The starting design is a 64-residue minibinder that lays its first helix across a mixed surface of strands and a helix on an Lrp/AsnC family transcriptional regulator from Natronoarchaeum. All structures and effects on binding described here are computational predictions, and none has been measured.

Target sequence: MRRIQTKRLFSRHPYDHYRMPPENLDELDRKILRALADDARNVTTEEIADQVGLASSTVAARINDLEEDGVVDGYAPMIDYRQAGFDPHMILFGTAIDDEFSVEDTLAVDGVTCVRRLATDEENVLIELVAASQEEIERRLDALDEQGLEITRTEVLREEAAQPLGGFGDDPE

Starting binder sequence: SKLDVESMTEAEKRTMATSLSVRLRLAQRRLREAQAKGDSAETRARQRHVRGLIADFQSLLRQL

Backbone model:
């Protein structure tokens, strides 16, 4: 029995205007994505293949295609940062100051777990940051200020919940 | 924006105090830069921002 291998999630530029959208996902692709969303760590290609009535090699090839096409952008654990020893977990808002602001460079700043660019003129950068001390918070905010953005609001994240597909991949009937 | 300090834990208060302190220092630097450029509209906007940060910090301190 073969486990699906885990790949580390890599950032992509959220405004890649030259990337063509992937073709529409078919029903098999949707069922594969649902199975991965439910339990990517433990689900096997054989289990998925049984569910969809196909050979395991066919399912493995389709998973590889989804990864190569960038539909599956990576695999990562969902982390409770407080249990991992990071307190606080913060949400920051900023305004990009110049054309040289980079989502990827900002994501590389220590403690940054997420960067989003928003379609507005002000407070158009959203950043998630973890730290383990007040000194780390100070250094990381200073480093972020140097990324060509002005931090305008900081919030402590109390609680979050995430659902990868939210009904995507369910059969309509 | 208005802080809801009454609902904060001690750790949240400490984090908000640290972040407000850093933001205030950075905002004051940007105010000095606007004054040095002689941009009176920007200077007024940055003065309002600094006052808002001070008010948020005072609100936090009243609950400590």
């Amino acid at each position: 029995m073969r486990r699906i291998q885990t790949k580390r999630l890599f950032s992509r530029h959220p405004y890649d205007h030259y990337r063509m959208p992937p073709e529409n996902l078919d029903e098999l692709d949707r069922k594969i994505l649902r199975a991965l969303a439910d339990d990517a760590r433990n689900v096997t290609t054989e289990e998925i293949a049984d569910q969809v009535g196909l050979a395991s090699s066919t399912v493995a090839a389709r998973i590889n295609d989804l990864e190569e096409d960038g539909v599956v952008d990576g695999y990562a654990p969902m982390i409770d940062y407080r249990q991992a020893g990071f307190d606080p977990h913060m949400i920051l808002f900023g305004t990009a100051i110049d054309d040289e602001f980079s989502v990827e460079d900002t994501l590389a700043v220590d403690g940054v777990t997420c960067v989003r660019r928003l379609a507005t003129d002000e407070e158009n950068v959203l950043i998630e940051l973890v730290a383990a001390s007040q000194e780390e918070i100070e250094r990381r905010l200073d480093a972020l200020d140097e990324q060509g953005l002005e931090i305008t609001r900081t919030e402590v994240l109390r609680e979050e919940a995430a659902q990868p597909l939210g009904g995507f991949g369910d059969d309509p009937e | 924006s208005k802080l809801d300090v009454e609902s904060m834990t001690e750790a949240e208060k400490r984090t908000m105090a640290t972040s407000l302190s850093v933001r205030l220092r950075l905002a004051q630097r940007r105010l000095r830069e606007a004054q040095a450029k002689g941009d009176s509209a920007e200077t007024r906007a940055r003065q309002r921002h600094v006052r808002g940060l001070i008010a948020d910090f005072q609100s936090l301190l009243r609950q400590l």

At the near end of that helix, binder Glu12 pairs with target Arg158, and binder Thr15 lies against target Pro88, Met90, Ile137 and Val156. In the middle, binder Ser19 and Arg23 hydrogen bond to a target strand at Thr154. Farther along, binder Arg25, Arg29 and Arg30, with Arg46 from the second helix, meet the target's acidic Asp142, Asp145 and Glu150. Each variant is compared with the template, the best design at that point, which is initially the starting design.

Mutating serine 19 to aspartate and arginine 30 to proline sharply reduces predicted engagement of the target. No reliable pose emerges. Aspartate puts a charge where serine hydrogen bonded to target Thr154, while proline removes salt bridges to target Asp145 and Glu150 and may distort the helix. Either could be responsible.

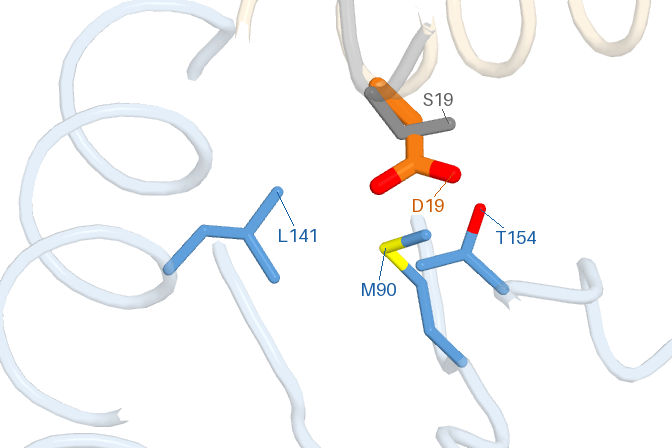
Serine 19 to aspartate, overlaid on the template pose near target Met90, Leu141 and Thr154, with the old side chain gray, the new one orange and target residues blue. Here and below, any dashes link polar atoms that lie close in one sampled model; only those that persist from model to model count as bonds in the text.

Arginine 14 to glutamate can be thought of as neutral for predicted binding. The arginine, early in the first helix, only grazes target Gln134, and glutamate rests against the same residue. Tolerance of a charge reversal suggests a peripheral position, and the template is unchanged.

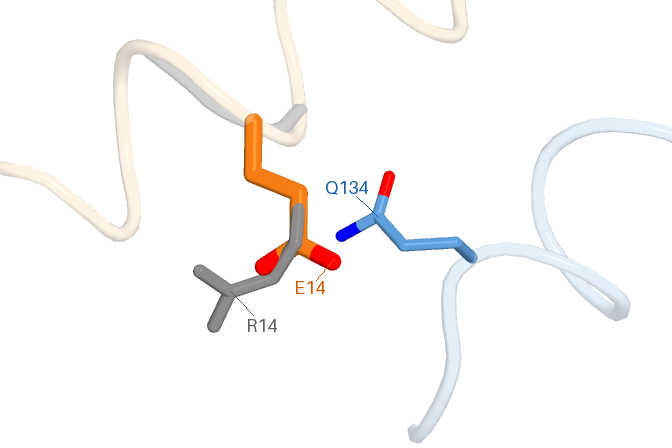
Arginine 14 to glutamate beside target Gln134.

The variant combining alanine 11 to valine with glutamate 12 to aspartate is expected to bind on par with the template. Valine lies against target Asp87 and Pro88, where alanine scarcely reached the former. The shorter Asp12 trades target Arg158 for Arg82 but approaches the like-charged Asp87, and binder Asp4 takes over Arg158. With contacts also lost at binder Thr18 and Arg30, gains and losses plausibly cancel. Neither mutation is kept.

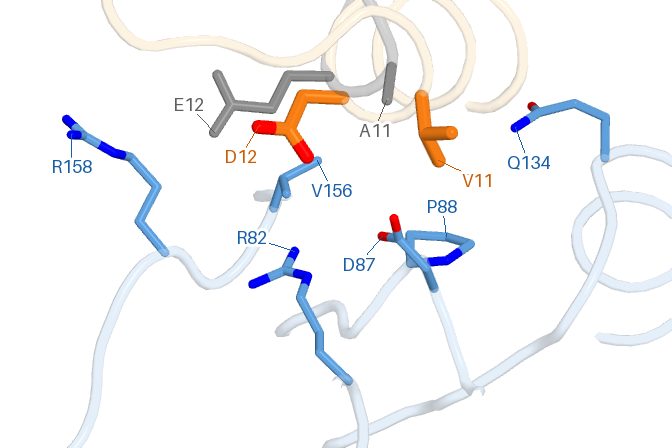
Alanine 11 to valine and glutamate 12 to aspartate near target Arg82, Asp87, Pro88 and Arg158.

With leucine 26 changed to glutamine, modelled engagement stays about the same. Leucine rests on target Asp145, and glutamine keeps that contact while hydrogen bonding to target Asp142 and the backbone of Leu141. An amide seems suited to this acidic patch, yet the added bonds bring no clear gain, and the template stands.

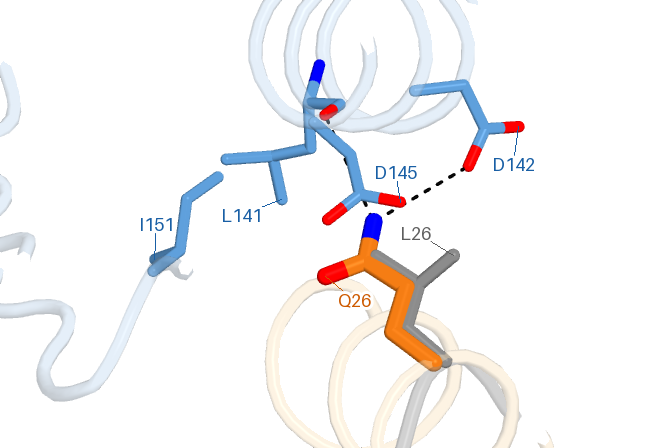
Leucine 26 to glutamine among target Leu141, Asp142 and Asp145.

Arginine 23 to aspartate, together with leucine 26 to isoleucine, amounts to a large downgrade in predicted binding. The complex cannot be placed with confidence. Arginine lay along target Thr152 to Thr154, a span that the short aspartate probably cannot cover, and its negative charge may be unwelcome on this acidic face. Isoleucine, which replaces the contact with target Asp145, may also contribute.

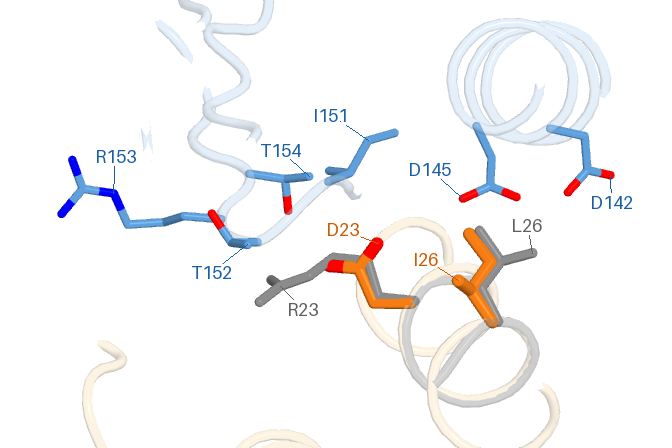
Arginine 23 to aspartate and leucine 26 to isoleucine, overlaid on the template pose near target Asp145 and Thr152 to Thr154.

The variant carrying threonine 15 to isoleucine and arginine 23 to methionine is predicted to bind more strongly than the template. Isoleucine fills threonine's place against target Pro88, Met90, Ile137 and Val156, replacing a hydroxyl with hydrocarbon in a nonpolar pocket. Methionine gives up arginine's hydrogen bonds but lies along target Thr152, Arg153 and Thr154, without setting a positive charge beside Arg153. The two contributions cannot be separated, and both mutations enter the new template.

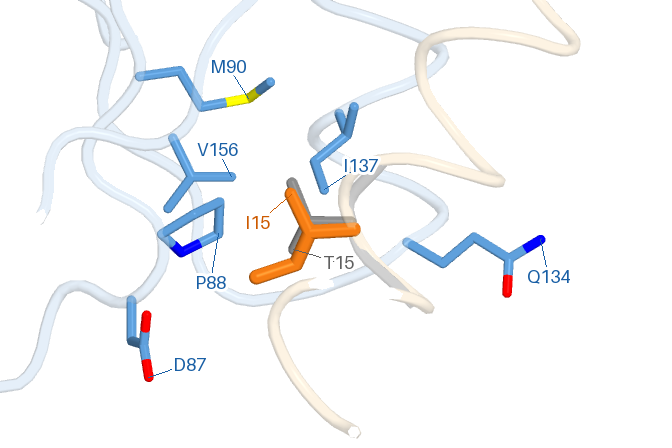
Threonine 15 to isoleucine among target Pro88, Met90, Ile137 and Val156.

Computed engagement wanes when isoleucine 15 becomes leucine. The pocket contacts are the same, but binder Met16 and Thr18 lose their packing on target Val156 and Ile137, respectively, and binder Ser7 loses its backbone hydrogen bond to target Arg158. Leucine's different branching may seat the helix less snugly, and Ile15 stays.

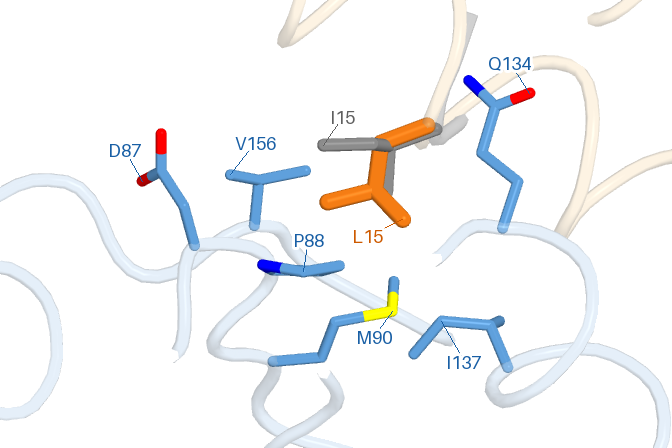
Isoleucine 15 to leucine among target Pro88, Met90, Ile137 and Val156.

Serine 7 to asparagine with arginine 30 to serine counts as a downgrade in modelled binding. In the loop before the first helix, Asn7 retains only the backbone hydrogen bond to target Arg158. Ser30 makes no lasting contact, forfeiting the salt bridges to target Asp145 and Glu150. Binder His49 gains a hydrogen bond to Glu150, while binder Ser19 loses its own to target Thr154. The missing charge is a plausible cause, though it is not isolated, and the pair is dropped.

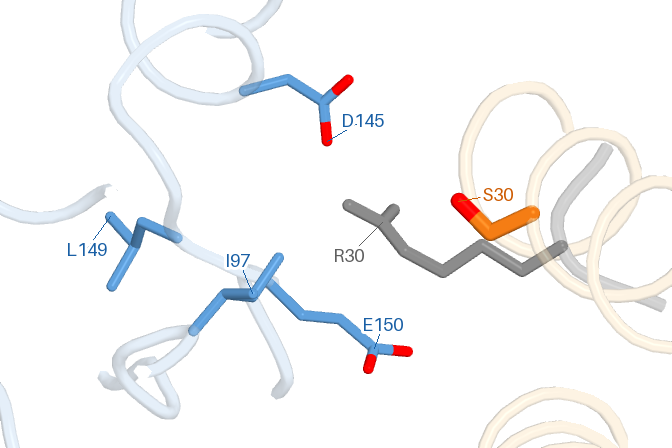
Arginine 30 to serine near target Asp145, Leu149 and Glu150.

The variant with leucine 26 to tyrosine and arginine 30 to glycine is expected to bind far more weakly. The binder adopts a different pose, in which tyrosine extends beyond leucine's partner, target Asp145, to Leu141, Ile151 and Thr154. Glycine abandons arginine's salt bridges and is a poor helix former. The ring's broader contacts apparently do not compensate for the accompanying changes.

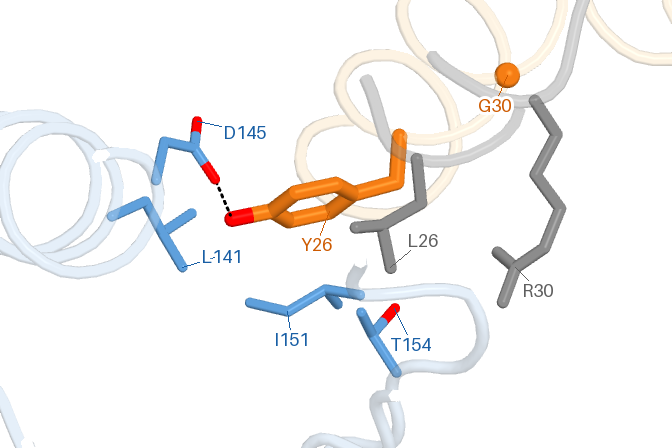
Leucine 26 to tyrosine and arginine 30 to glycine, with the old binder overlaid on the new pose near target Leu141, Asp145, Ile151 and Thr154.

Predicted engagement falls steeply when valine 22 and leucine 26 both become lysine. No dependable pose is found. Although the neighbouring target surface is acidic, valine sits against target Leu141 as well as Glu138, and a long, charged side chain may fit poorly there. The effect of Lys26, which replaces the contact with target Asp145, cannot be separated.

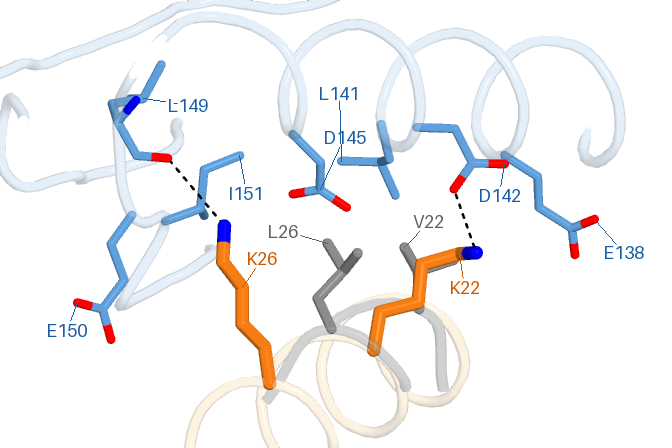
Valine 22 and leucine 26 to lysine near target Glu138, Leu141, Asp142 and Asp145.

Leucine 26 to glutamine, now on the template containing Ile15 and Met23, is an upgrade to predicted binding. Glutamine again adds hydrogen bonds to target Asp142 and the Leu141 backbone while resting on Asp145. Binder Arg30 exchanges its salt bridge with target Glu150 for a hydrogen bond to the Leu149 backbone, and binder Ser7 loses a bond to target Arg158. Glutamine's own contacts do not explain why it helps only now, which suggests a dependence on the surrounding sequence. Gln26 is carried forward.

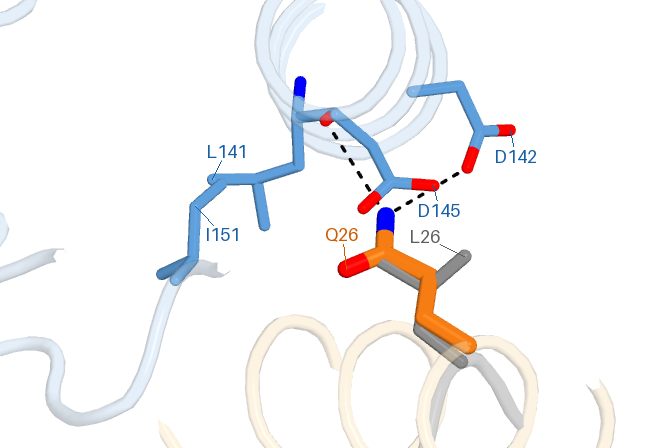
Leucine 26 to glutamine beside target Leu141, Asp142, Asp145 and Ile151.

The variant pairing threonine 18 to isoleucine with valine 22 to lysine is predicted to bind much more weakly, and its placement is uncertain. Threonine lay against target Gln134, Ile137 and Glu138, a partly polar site, with valine a helical turn away on Leu141. Lys22 is common to this variant and the earlier double lysine, making it the likelier cause, although it is never tested alone.

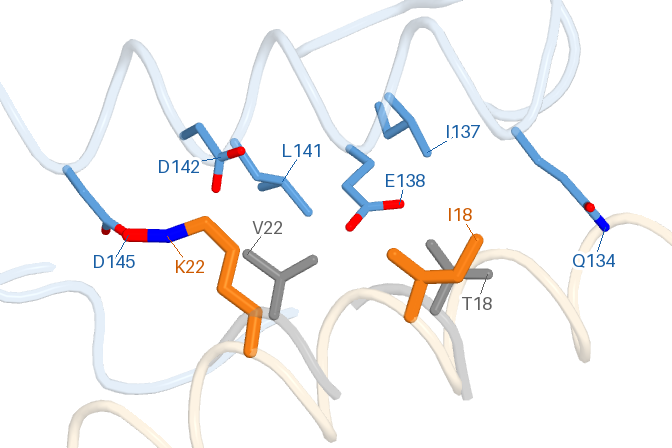
Threonine 18 to isoleucine and valine 22 to lysine near target Gln134, Ile137, Glu138 and Leu141.

Modelled engagement drops markedly with glutamine 26 to tyrosine and arginine 30 to tryptophan. No credible pose remains. Glutamine's hydrogen bonds and arginine's salt bridge to target Asp145 suited this acidic patch, and two bulky rings probably offer it neither the shape nor the charge it needs.

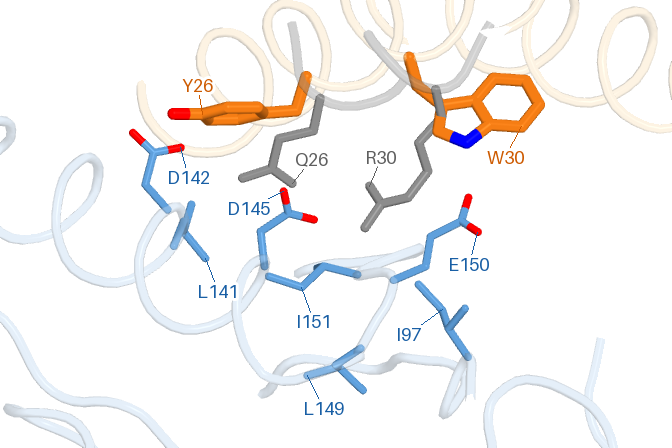
Glutamine 26 to tyrosine and arginine 30 to tryptophan, overlaid on the template pose near target Asp142, Asp145, Leu149 and Glu150.

Methionine 23 to glutamine is a major downgrade in computed binding. Methionine lies against target Ile151, Arg153 and Thr154, whereas glutamine only hydrogen bonds to Thr154. Binder Gln26 also loses its bond to target Asp142, though binder Thr18 gains one to target Gln134. Packing along the strand, which the original arginine also supplied, appears to matter more than hydrogen bonding, so Met23 is retained.

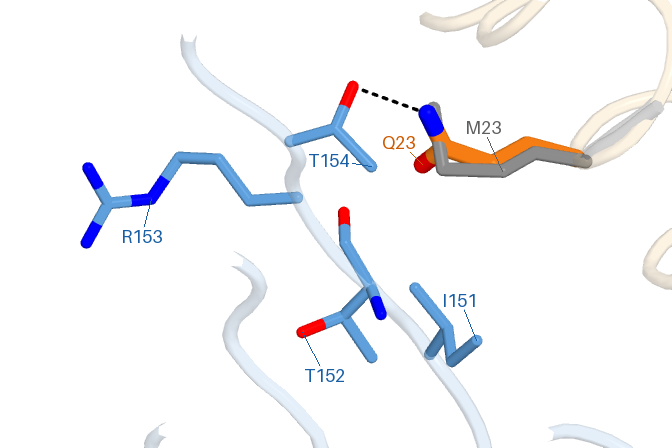
Methionine 23 to glutamine beside target Ile151 to Thr154.

The serine 19 to alanine variant is expected to bind more strongly than the template. Alanine surrenders the hydrogen bond to target Thr154 and only brushes that residue, Met90, Ile137 and Leu141. Elsewhere, binder Leu20 reaches Thr154, and His49 and Leu53 of the second helix meet target Glu150. A small, helix-favoring methyl group may suit these largely nonpolar surroundings and let the binder settle closer. This variant becomes the template.

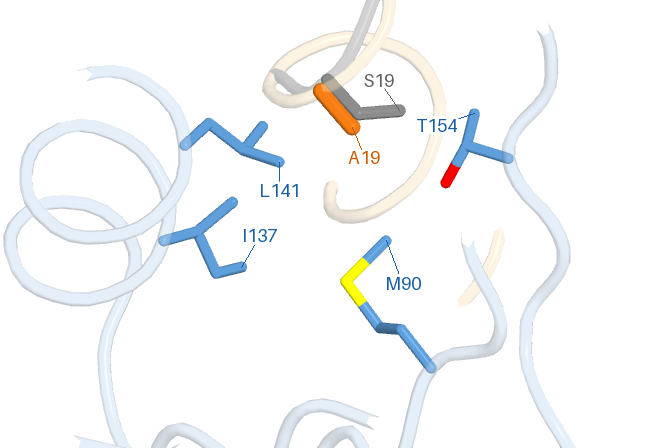
Serine 19 to alanine among target Met90, Ile137, Leu141 and Thr154.

Predicted engagement again declines when isoleucine 15 is changed to leucine. Leucine meets the same pocket residues and binder Ala19 gains packing on target Met90, but binder Met16 once more loses target Val156. The repetition suggests that side-chain shape matters here as well as hydrophobicity, and isoleucine remains.

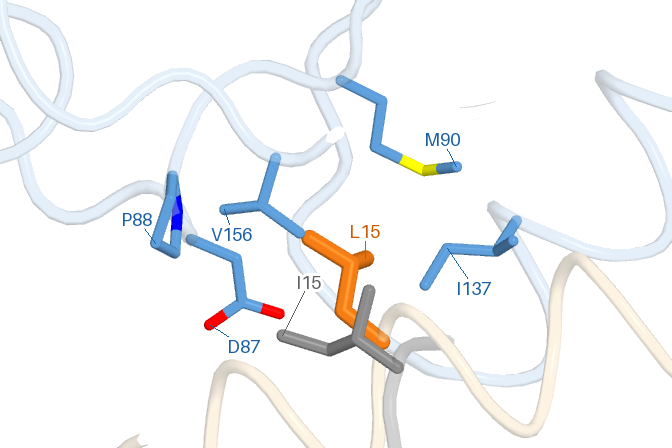
Isoleucine 15 to leucine beside target Asp87, Pro88, Met90, Ile137 and Val156.

Arginine 25 to glutamine is best regarded as a downgrade to predicted binding. The salt bridge from the first helix to target Asp142 disappears, and the shorter, neutral glutamine finds no stable partner. This single mutation points to the value of the charge pair, which the template keeps.

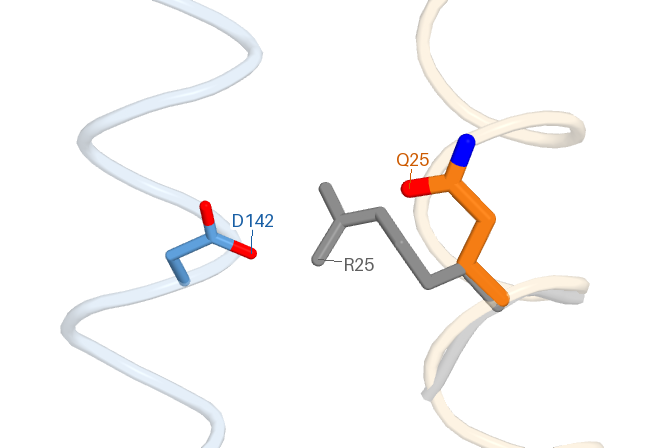
Arginine 25 to glutamine near target Asp142.

The variant with methionine 16 to leucine and valine 22 to alanine is predicted to bind more weakly. Leucine preserves methionine's contacts with target Thr154, Glu155 and Val156. Alanine still touches target Leu141 but no longer Glu138, and binder Arg25 loses its salt bridge to target Asp142. These losses hint at position 22, without excluding an effect of Leu16, and neither mutation is adopted.

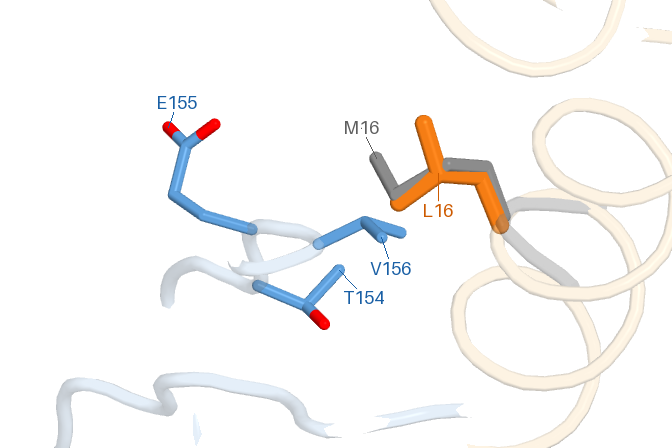
Methionine 16 to leucine against target Thr154, Glu155 and Val156.

Computed engagement is greatly diminished by arginine 25 to tyrosine, and no trustworthy pose is obtained. Like glutamine, tyrosine cannot form the salt bridge to target Asp142. Its more severe effect may reflect the added difficulty of accommodating a rigid ring.

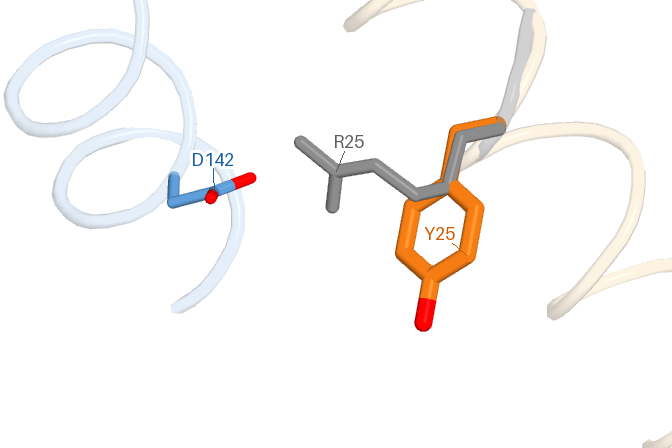
Arginine 25 to tyrosine, overlaid on the template pose near target Asp142.

The best design overall is therefore the template carrying threonine 15 to isoleucine, serine 19 to alanine, arginine 23 to methionine and leucine 26 to glutamine. Its interface is modelled with confidence, and its predicted binding is far better than that of the starting design.

Final binder sequence: SKLDVESMTEAEKRIMATALSVMLRQAQRRLREAQAKGDSAETRARQRHVRGLIADFQSLLRQL

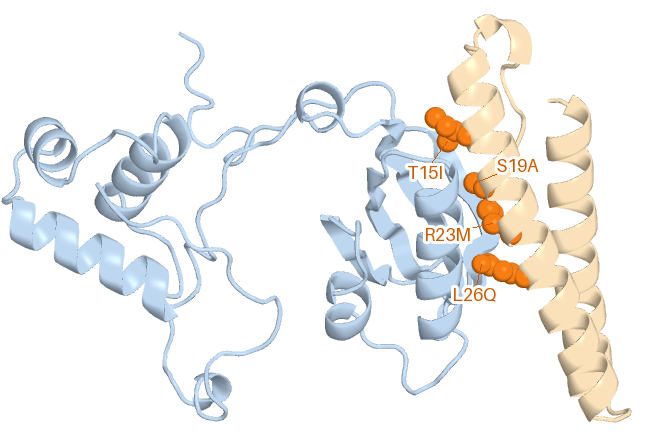
The final complex, with the target pale blue, the binder pale orange and side chains that differ from the start as orange spheres.

Against this target, the predictions favor a helix with a closely fitted nonpolar centre and polar or charged flanks. The centre takes isoleucine at binder position 15 for the pocket formed by target Pro88, Met90, Ile137 and Val156, a small alanine at 19, valine at 22 against target Leu141, and methionine at 23 along the strand from target Ile151 to Thr154. The acidic patch of target Asp142, Asp145 and Glu150 is best met by glutamine at binder position 26 and arginines at 25 and probably 30, alongside the untested Arg29 and Arg46. At the opposite end, binder Ser7 and Glu12 hold target Arg158, while nearby positions 11, 12 and 14 appear tolerant of change.

The predictions disfavor leucine at binder position 15, glutamine at 23, and glutamine or tyrosine at 25. On the less direct evidence of paired mutations, they also argue against aspartate at 19 or 23, lysine or alanine at 22, tyrosine at 26, and removal of the arginine at 30.